Editing a nanobody against a Morganellaceae helix-turn-helix protein

The target, a DNA-binding HTH domain-containing protein from Morganellaceae (possibly one domain of it): MSSSQVILPQDLPSDLQQNQQFLYSPKKKPAANNEIWLDPLANWTKTALENNKQNLLQEVLPQIERTMLECALIHTKGHKQEAARLLGWGRNTITRKLKEFGIG

The starting binder, a 121-residue nanobody: QVQLVESGGGLVQAGGSLRLSCAASGFTSYVLAMHWYRQAPGKEREWVAAIDVIRGTTHYADSVKGRFTISRDNAKNTVYLQMNSLKPEDTAVYYCNVFTVSDERDGQEYWGQGTQVTVSA

Predicted structure:
């Protein structure tokens, strides 16, 4: 009766302790100048500038896009068009990005 | 052709350790996650551990958490399962599973042939 043999590539099994960790929300709402994920980006940027790296955006923006694409694809269980919709991308953009990030 | 080859299984006494490997080859696809499953005699296959492409995040079934560690060597397209503090109930055939996407296909799974792990009391 179960049709679910191929389901478990999810981020998490359905009934895990990690679901409780998801319930811990910061009390603080994200503000324009105080989002938690920006702190590591700022530190990376300061370090890169101290090391005289150039073209930082060309390096970092593809990494951001790849990370968000990977999250979306896992969330949608590999359904590319739904992942594209969630990212705000057009139908053909996700295919182009996969080639850019995954086969090269 | 995508191929997955598990290795590292064998016979070990309770309390011992084994390290499983799953070498992946023939990919023209983008790998989203790699998993280990196991199937004991007379039981349904069950999920054991996963490592996904998102920063190498790892996940474990409760029955193995703290004893098993999944890891990945991207340069070799290989996933490992370090199994410590083995118990007789860990006896099973262990299977590698890889979840991918490609230009032409949404999510696709590939399975290895399995490697036997036997833990004696």
């Amino acid at each position: 009766m179960s049709s679910s043999q191929v389901i478990l590539p999810q981020d998490l099994p359905s009934d895990l302790q990690q679901n409780q960790q998801f319930l811990y929300s910061p009390k603080k709402k994200p503000a324009a100048n105080n989002e938690i994920w920006l702190d590591p980006l700022a530190n990376w940027t300061k370090t890169a500038l101290e090391n005289n790296k150039q073209n930082l955006l060309q390096e970092v923006l593809p990494q951001i896009e790849r990370t968000m694409l990977e999250c979306a694809l896992i969330h949608t269980k590999g359904h590319k068009q739904e992942a594209a919709r969630l990212l705000g991308w057009g139908r053909n953009t996700i295919t182009r990005k996969l080639k850019e990030f995954g086969i090269g | 052709q995508v191929q997955l080859v598990e290795s590292g299984g064998g016979l070990v006494q309770a309390g011992g350790s084994l390290r499983l490997s799953c070498a992946a080859s023939g990919f023209t696809s983008y790998v989203l996650a790699m998993h280990w499953y196991r199937q004991a005699p007379g039981k349904e296959r069950e999920w054991v551990a996963a490592i996904d492409v998102i920063r190498g995040t790892t996940h474990y079934a409760d029955s193995v958490k703290g004893r098993f560690t999944i890891s990945r060597d991207n340069a070799k397209n290989t996933v490992y399962l370090q199994m410590n503090s083995l118990k007789p109930e860990d006896t099973a055939v262990y299977y590698c599973n890889v979840f991918t996407v490609s230009d032409e296909r949404d999510g696709q799974e590939y399975w290895g042939q399995g490697t036997q792990v036997t833990v004696s009391a």

The site spans the target's helix carrying E70, L73 and I74, the K77–H79 loop and adjoining K80, and residues near the C-terminus. Numbering is sequential along each chain, with no antibody scheme. All structures and binding outcomes here are computed rather than measured. Each candidate edits the best binder so far, called the reference.

1. The binder's L32, in CDR1, rests on target L73. Does L32R leave predicted affinity intact? Result: No, predicted affinity drops sharply, and the model finds no reliable placement. A long, charged arginine probably suits this hydrophobic contact poorly. The starting binder remains the reference.

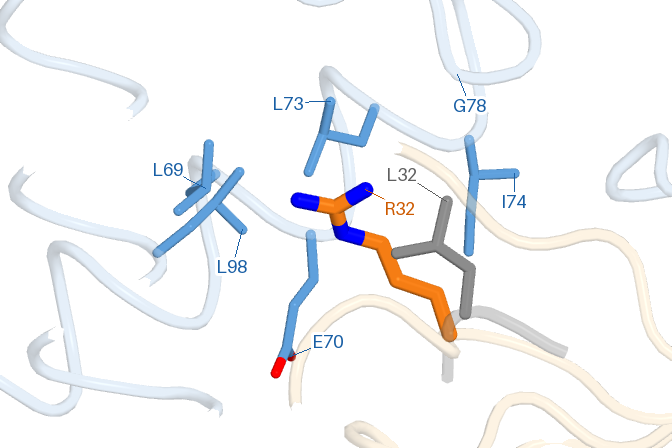
L32R near target E70, L73 and I74, with the old side chain gray, the new one orange and target residues blue. The close-ups each come from a single predicted structure, whose polar contacts are dashed; a bond that most other predictions lack is treated as absent in the text.

2. In CDR2, I54 lies against target E70, C71 and I74, while R105 in CDR3 grazes target K80. Do I54P and R105V improve the modelled fit? Result: Yes, predicted binding improves, and both edits enter the reference. The binder shifts: P54 meets target E70 and I74, L32 gains target I74, and V101 gains target K80, though Y30 and V53 lose some packing. Proline may stiffen CDR2, and valine removes a positive charge near a lysine, but neither edit is tested alone.

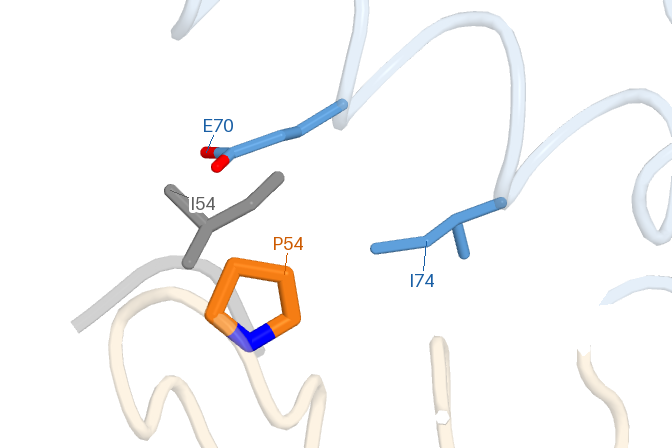
I54P beside target E70 and I74.

3. The binder's D52 touches target I74 and T100 skims target G78, while the backbones of S102 and G107 hydrogen-bond to target K80 and G78, respectively. With D52W, T100D, S102H and G107Y, would the binder be expected to hold more firmly? Result: No, less firmly in the prediction, with no dependable pose. The larger rings may crowd the interface, although no single edit can be blamed. The reference stands.

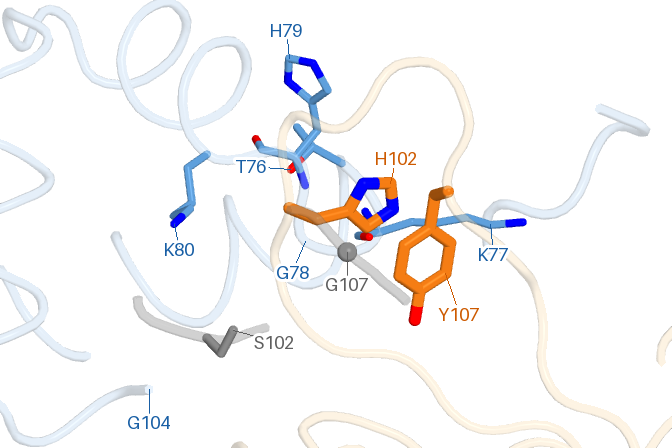
S102H and G107Y near target K77, G78, H79 and K80.

4. In CDR1, Y30 hydrogen-bonds to target R66 and E70 and touches target I103; P54 sits on target E70 and I74. Can the Y30W, P54K variant out-bind the reference in the model? Result: No, it falls far short in predicted binding and is dropped. It has no convincing pose, so excess bulk at 30 and lost rigidity at 54 are only possible explanations.

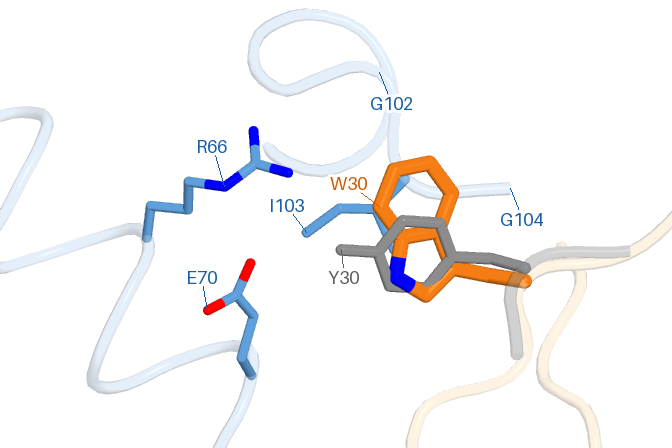
Y30W near target R66, E70 and I103.

5. The binder's D52 touches target I74, D103 in CDR3 makes a backbone hydrogen bond to target K80, and H59 and E109 lack lasting contacts. Which way do D52E, H59T, D103I and E109Y shift predicted affinity? Result: Upward; affinity likely rises, and all four edits carry forward. In a shifted pose, the binder's I103 keeps the backbone bond and adds packing against target T95, K99 and I103. E52 stays on target I74, T59 reaches target V6, and Y109 reaches target M1. New nonpolar contact at binder position 103 is a plausible contributor, though its share is unknown.

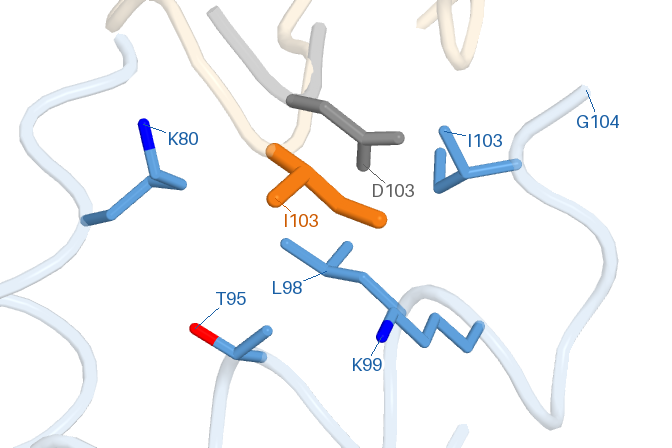
D103I among target K80, T95, L98, K99 and I103.

6. The binder's Y30 contacts target E70 and I103, V101 leans on target K80, I103 contacts target K80, T95, K99 and I103, and G107 bonds to the backbone of target G78. Do Y30V, V101H, I103S and G107H preserve predicted affinity? Result: No, it drops steeply, and no trustworthy pose emerges. Lost nonpolar packing and crowding at the target loop could both contribute. The reference is unchanged.

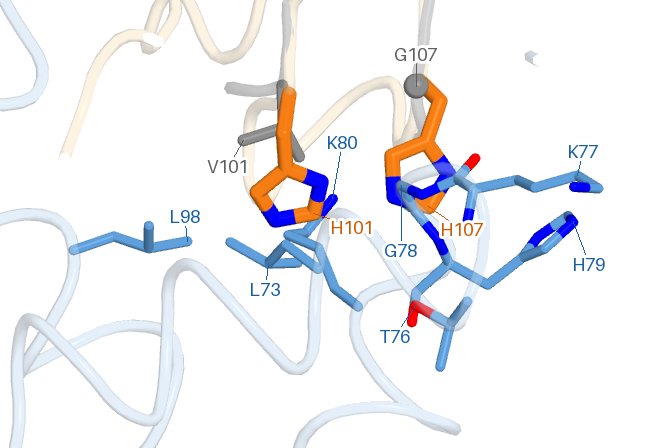
G107H and V101H near target L73, G78 and K80.

7. The binder's L32 rests on target L73, and P54 on target T67, E70 and C71. Do L32P and P54G improve modelled complementarity? Result: No, predicted binding worsens greatly, and the pair is discarded. P32 moves to target I74 and G54 has no persistent contact. The shifted binder gains contacts through A33 and R55, but Y30 and V53 lose packing on target E70. The smaller residues probably support the fit along the helix less well.

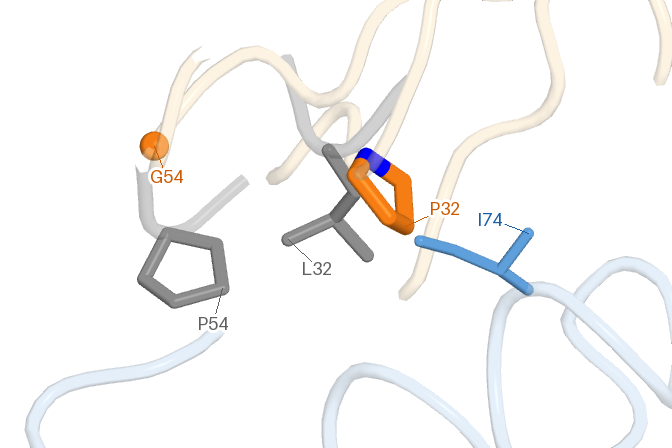
P54G and L32P with target I74.

8. In CDR3, V101 lies against target K80. With V101S, would the modelled grip be firmer? Result: No, it is predicted to be far weaker, so valine stays. The pose changes, and S101 only brushes target L73, G78, K80 and I103. A small, polar serine probably cannot fill the largely nonpolar space beside the leucine and the lysine's carbon chain.

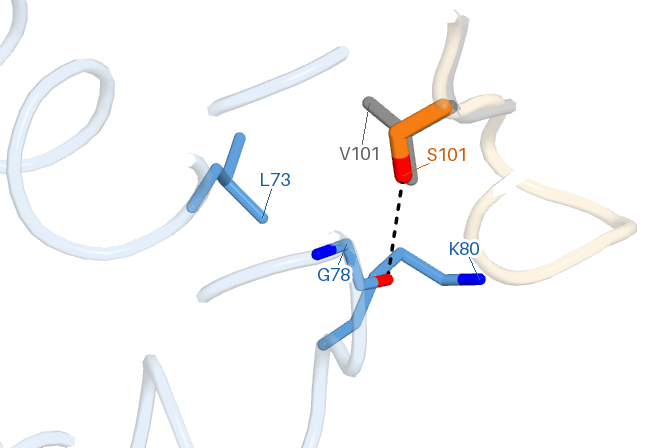
V101S near target L73, G78 and K80.

9. The binder's F99, in CDR3, lies on target K77, and V101 on target K80. Can the F99M, V101T variant beat the reference in predicted binding? Result: No, it falls short and is set aside. M99 touches target I74 and K77, while T101 contacts target G78 and hydrogen-bonds to its backbone. The binder shifts, and V53 loses target E70 and I74. The new bond apparently does not offset the altered packing, though either edit could be responsible.

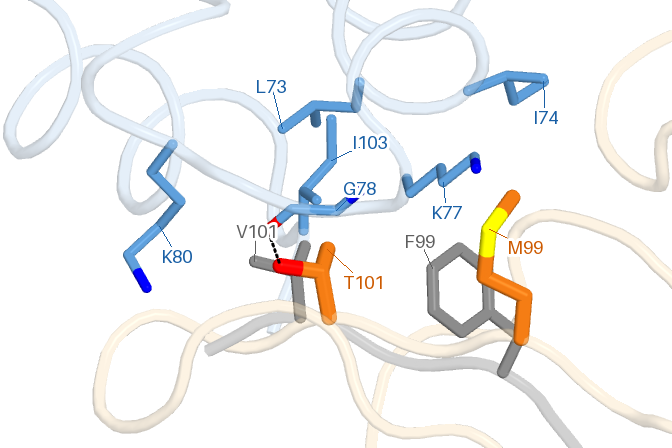
V101T and F99M near target I74, K77, G78 and K80.

10. The binder's G107 shares a backbone-to-backbone hydrogen bond with target G78. In which direction does G107S move predicted affinity? Result: Downward; affinity likely drops a long way, and glycine stays. S107 touches target G78 without the bond, and the displaced binder loses contacts through V53 and P54. Even a small side chain seems to obstruct the close approach or backbone shape that glycine allows.

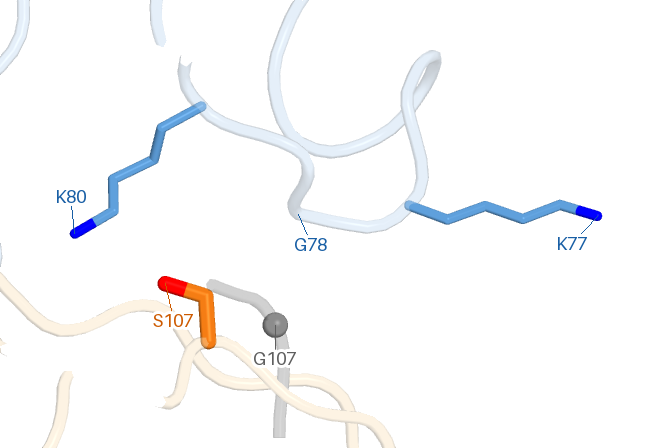
G107S beside target K77, G78 and K80.

11. The binder's F99 rests on target K77, and E104 in CDR3 grazes target K80. Do F99Q and E104W leave predicted affinity intact? Result: No, it falls heavily, and the reference holds. With no reliable pose, contacts cannot explain the loss. Glutamine may cover the lysine's carbon chain less well than a ring does, but the tryptophan could also matter.

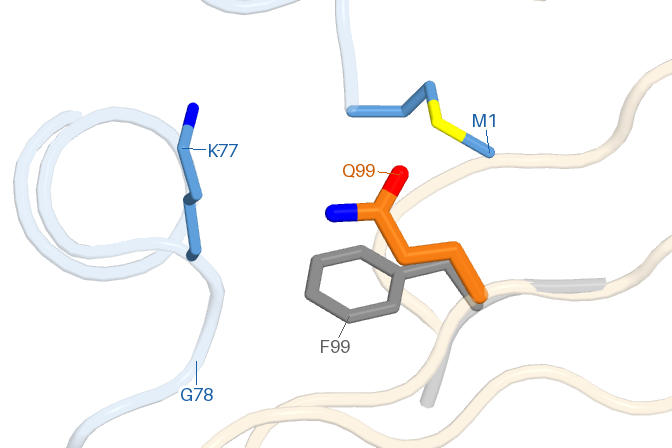
F99Q near target M1, K77 and G78.

12. The binder's L32 still meets target L73. Does L32V improve the modelled fit? Result: No, predicted binding worsens, so leucine stays. The binder shifts, and V32 lies on target I74 instead. Hydrophobicity alone seems insufficient here; leucine's extra reach probably matters too.

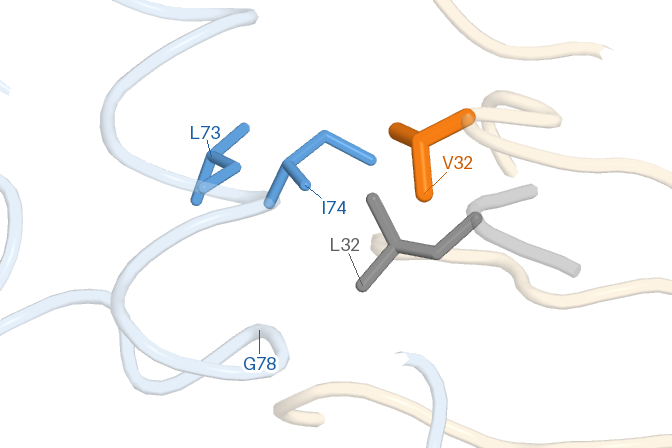
L32V near target L73, I74 and G78.

13. The binder's Y30 contacts target E70 and I103, F99 touches target K77, and the backbones of S102 and G107 bond to target K80 and G78, respectively. With Y30V, F99K, S102N and G107R, would the binder be expected to hold more firmly? Result: No, far less firmly in the model, with no credible pose. Losing G107 may be enough, given candidate 10, and the new positive charges may be repelled by the target's lysines. None of the edits is kept.

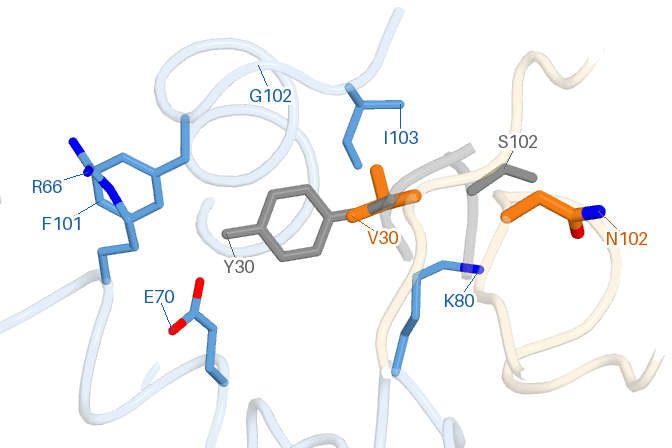
Y30V and S102N near target R66, E70, K80 and I103.

14. The binder's Y30 hydrogen-bonds to target E70 and lies against it and target I103. Can the Y30L variant out-bind the reference in the model? Result: Yes, it is predicted to, and it becomes the reference. L30 keeps the packing without the hydrogen bond. As the pose adjusts, F99 and V101 gain target G78, while V53 leaves target I74. Leucine's compact shape may let CDR3 settle closer to the target loop.

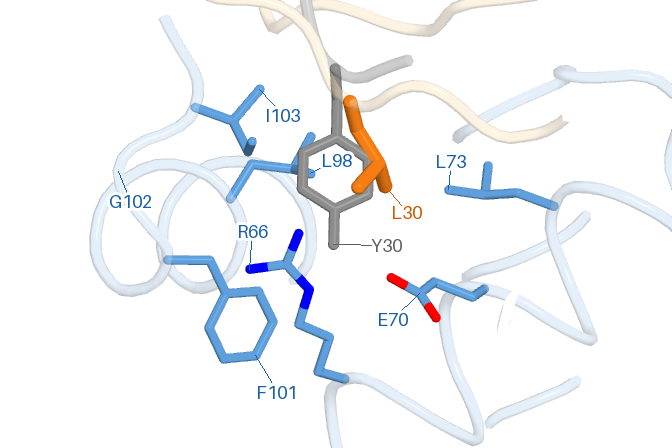
Y30L among target E70, L73, L98 and I103.

15. In CDR3, D106 lies along target G78, H79 and K80, forming a salt bridge with K80 and a hydrogen bond to its backbone. Which way does D106Q shift predicted affinity? Result: Downward; affinity likely drops, and aspartate stays. Q106 keeps the hydrogen bond and packing at target K80 but loses the salt bridge and the loop contacts. Neighboring V105 also loses its backbone bond to that lysine. A short, negative side chain appears to fit better.

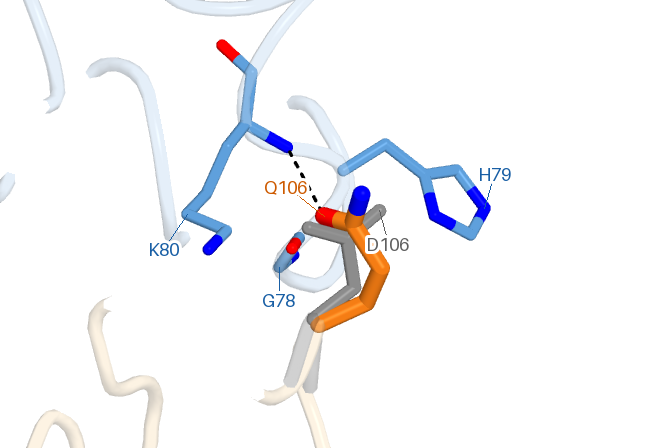
D106Q beside target G78, H79 and K80.

16. The binder's L30 touches target E70 and I103, V53 touches target E70, and E104 skims target K80 and G104. Its I103 packs against target T95, L98, K99 and G104, with backbone bonds to target K80 and G104. Do L30Y, V53L, I103D and E104D preserve predicted affinity? Result: No, it drops sharply, and the reference stands. In the shifted pose, Y30 hydrogen-bonds to target R66 and E70, but D103 retains only the bond to target K80, and T28, E52 and V101 lose contacts. Lost packing at 103 is a likely contributor, alongside reversing the gain from Y30L.

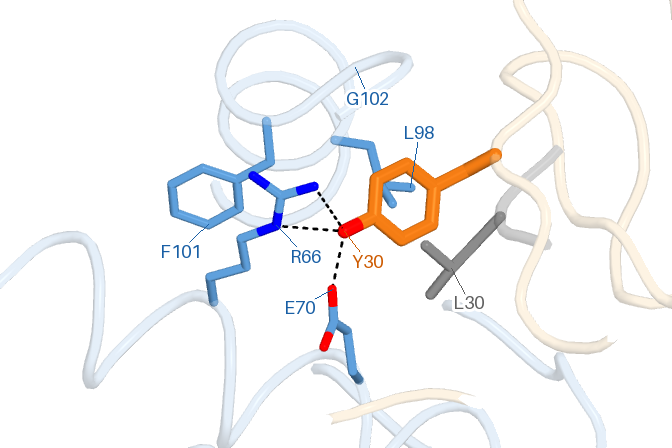
L30Y near target R66, E70, L98 and F101.

17. The binder's S102 hydrogen-bonds through its backbone to target K80. Does S102D improve modelled complementarity? Result: No, predicted binding is about the same, and serine is retained. D102 makes the same bond, which probably depends little on which of these small side chains is present.

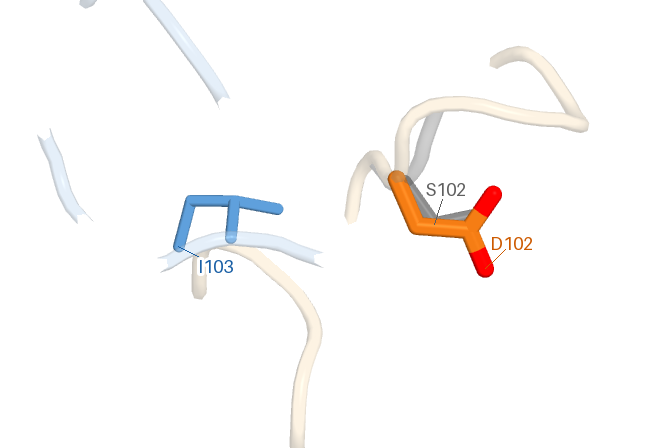
S102D with target I103.

The best design overall is candidate 14, carrying Y30L, D52E, I54P, H59T, D103I, R105V and E109Y. It is predicted to bind far better than the starting nanobody, with moderate confidence in the modelled interface.

Its sequence: QVQLVESGGGLVQAGGSLRLSCAASGFTSLVLAMHWYRQAPGKEREWVAAIEVPRGTTTYADSVKGRFTISRDNAKNTVYLQMNSLKPEDTAVYYCNVFTVSIEVDGQYYWGQGTQVTVSA

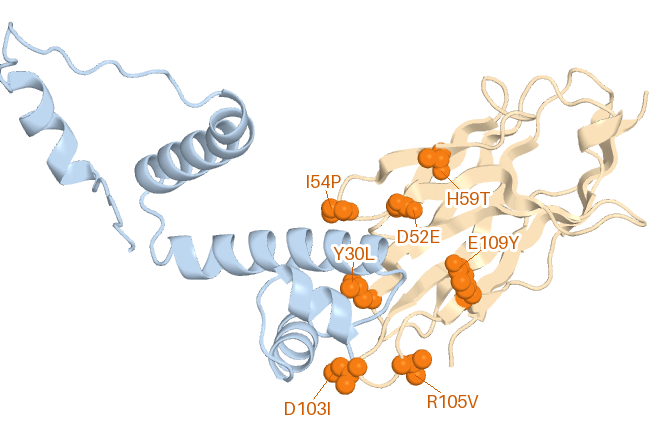
The final complex, with the target pale blue, the binder pale orange and side chains that differ from the start as orange spheres.

Along the target's T67–I74 helix, the predictions favor medium-sized nonpolar binder residues. Leucine does better than tyrosine at 30 and better than valine or arginine at 32. V53 and P54 also lie along this helix, though their individual contributions are untested.

At the target's K77–K80 stretch, they favor a close-fitting CDR3: valine at 101 for packing, aspartate at 106 for the salt bridge to target K80, and glycine at 107 for the backbone bond to target G78. Position 102 accepts serine or aspartate. F99 against target K77, and the binder's I103 against target T95, L98 and K99, also appear useful, but that evidence comes only from combined edits.

The predictions argue against charging or shortening residue 32, putting serine at 101, neutralizing 106 with glutamine, or adding a side chain at 107. They also give little reason to trade snug nonpolar packing for extra side-chain hydrogen bonds.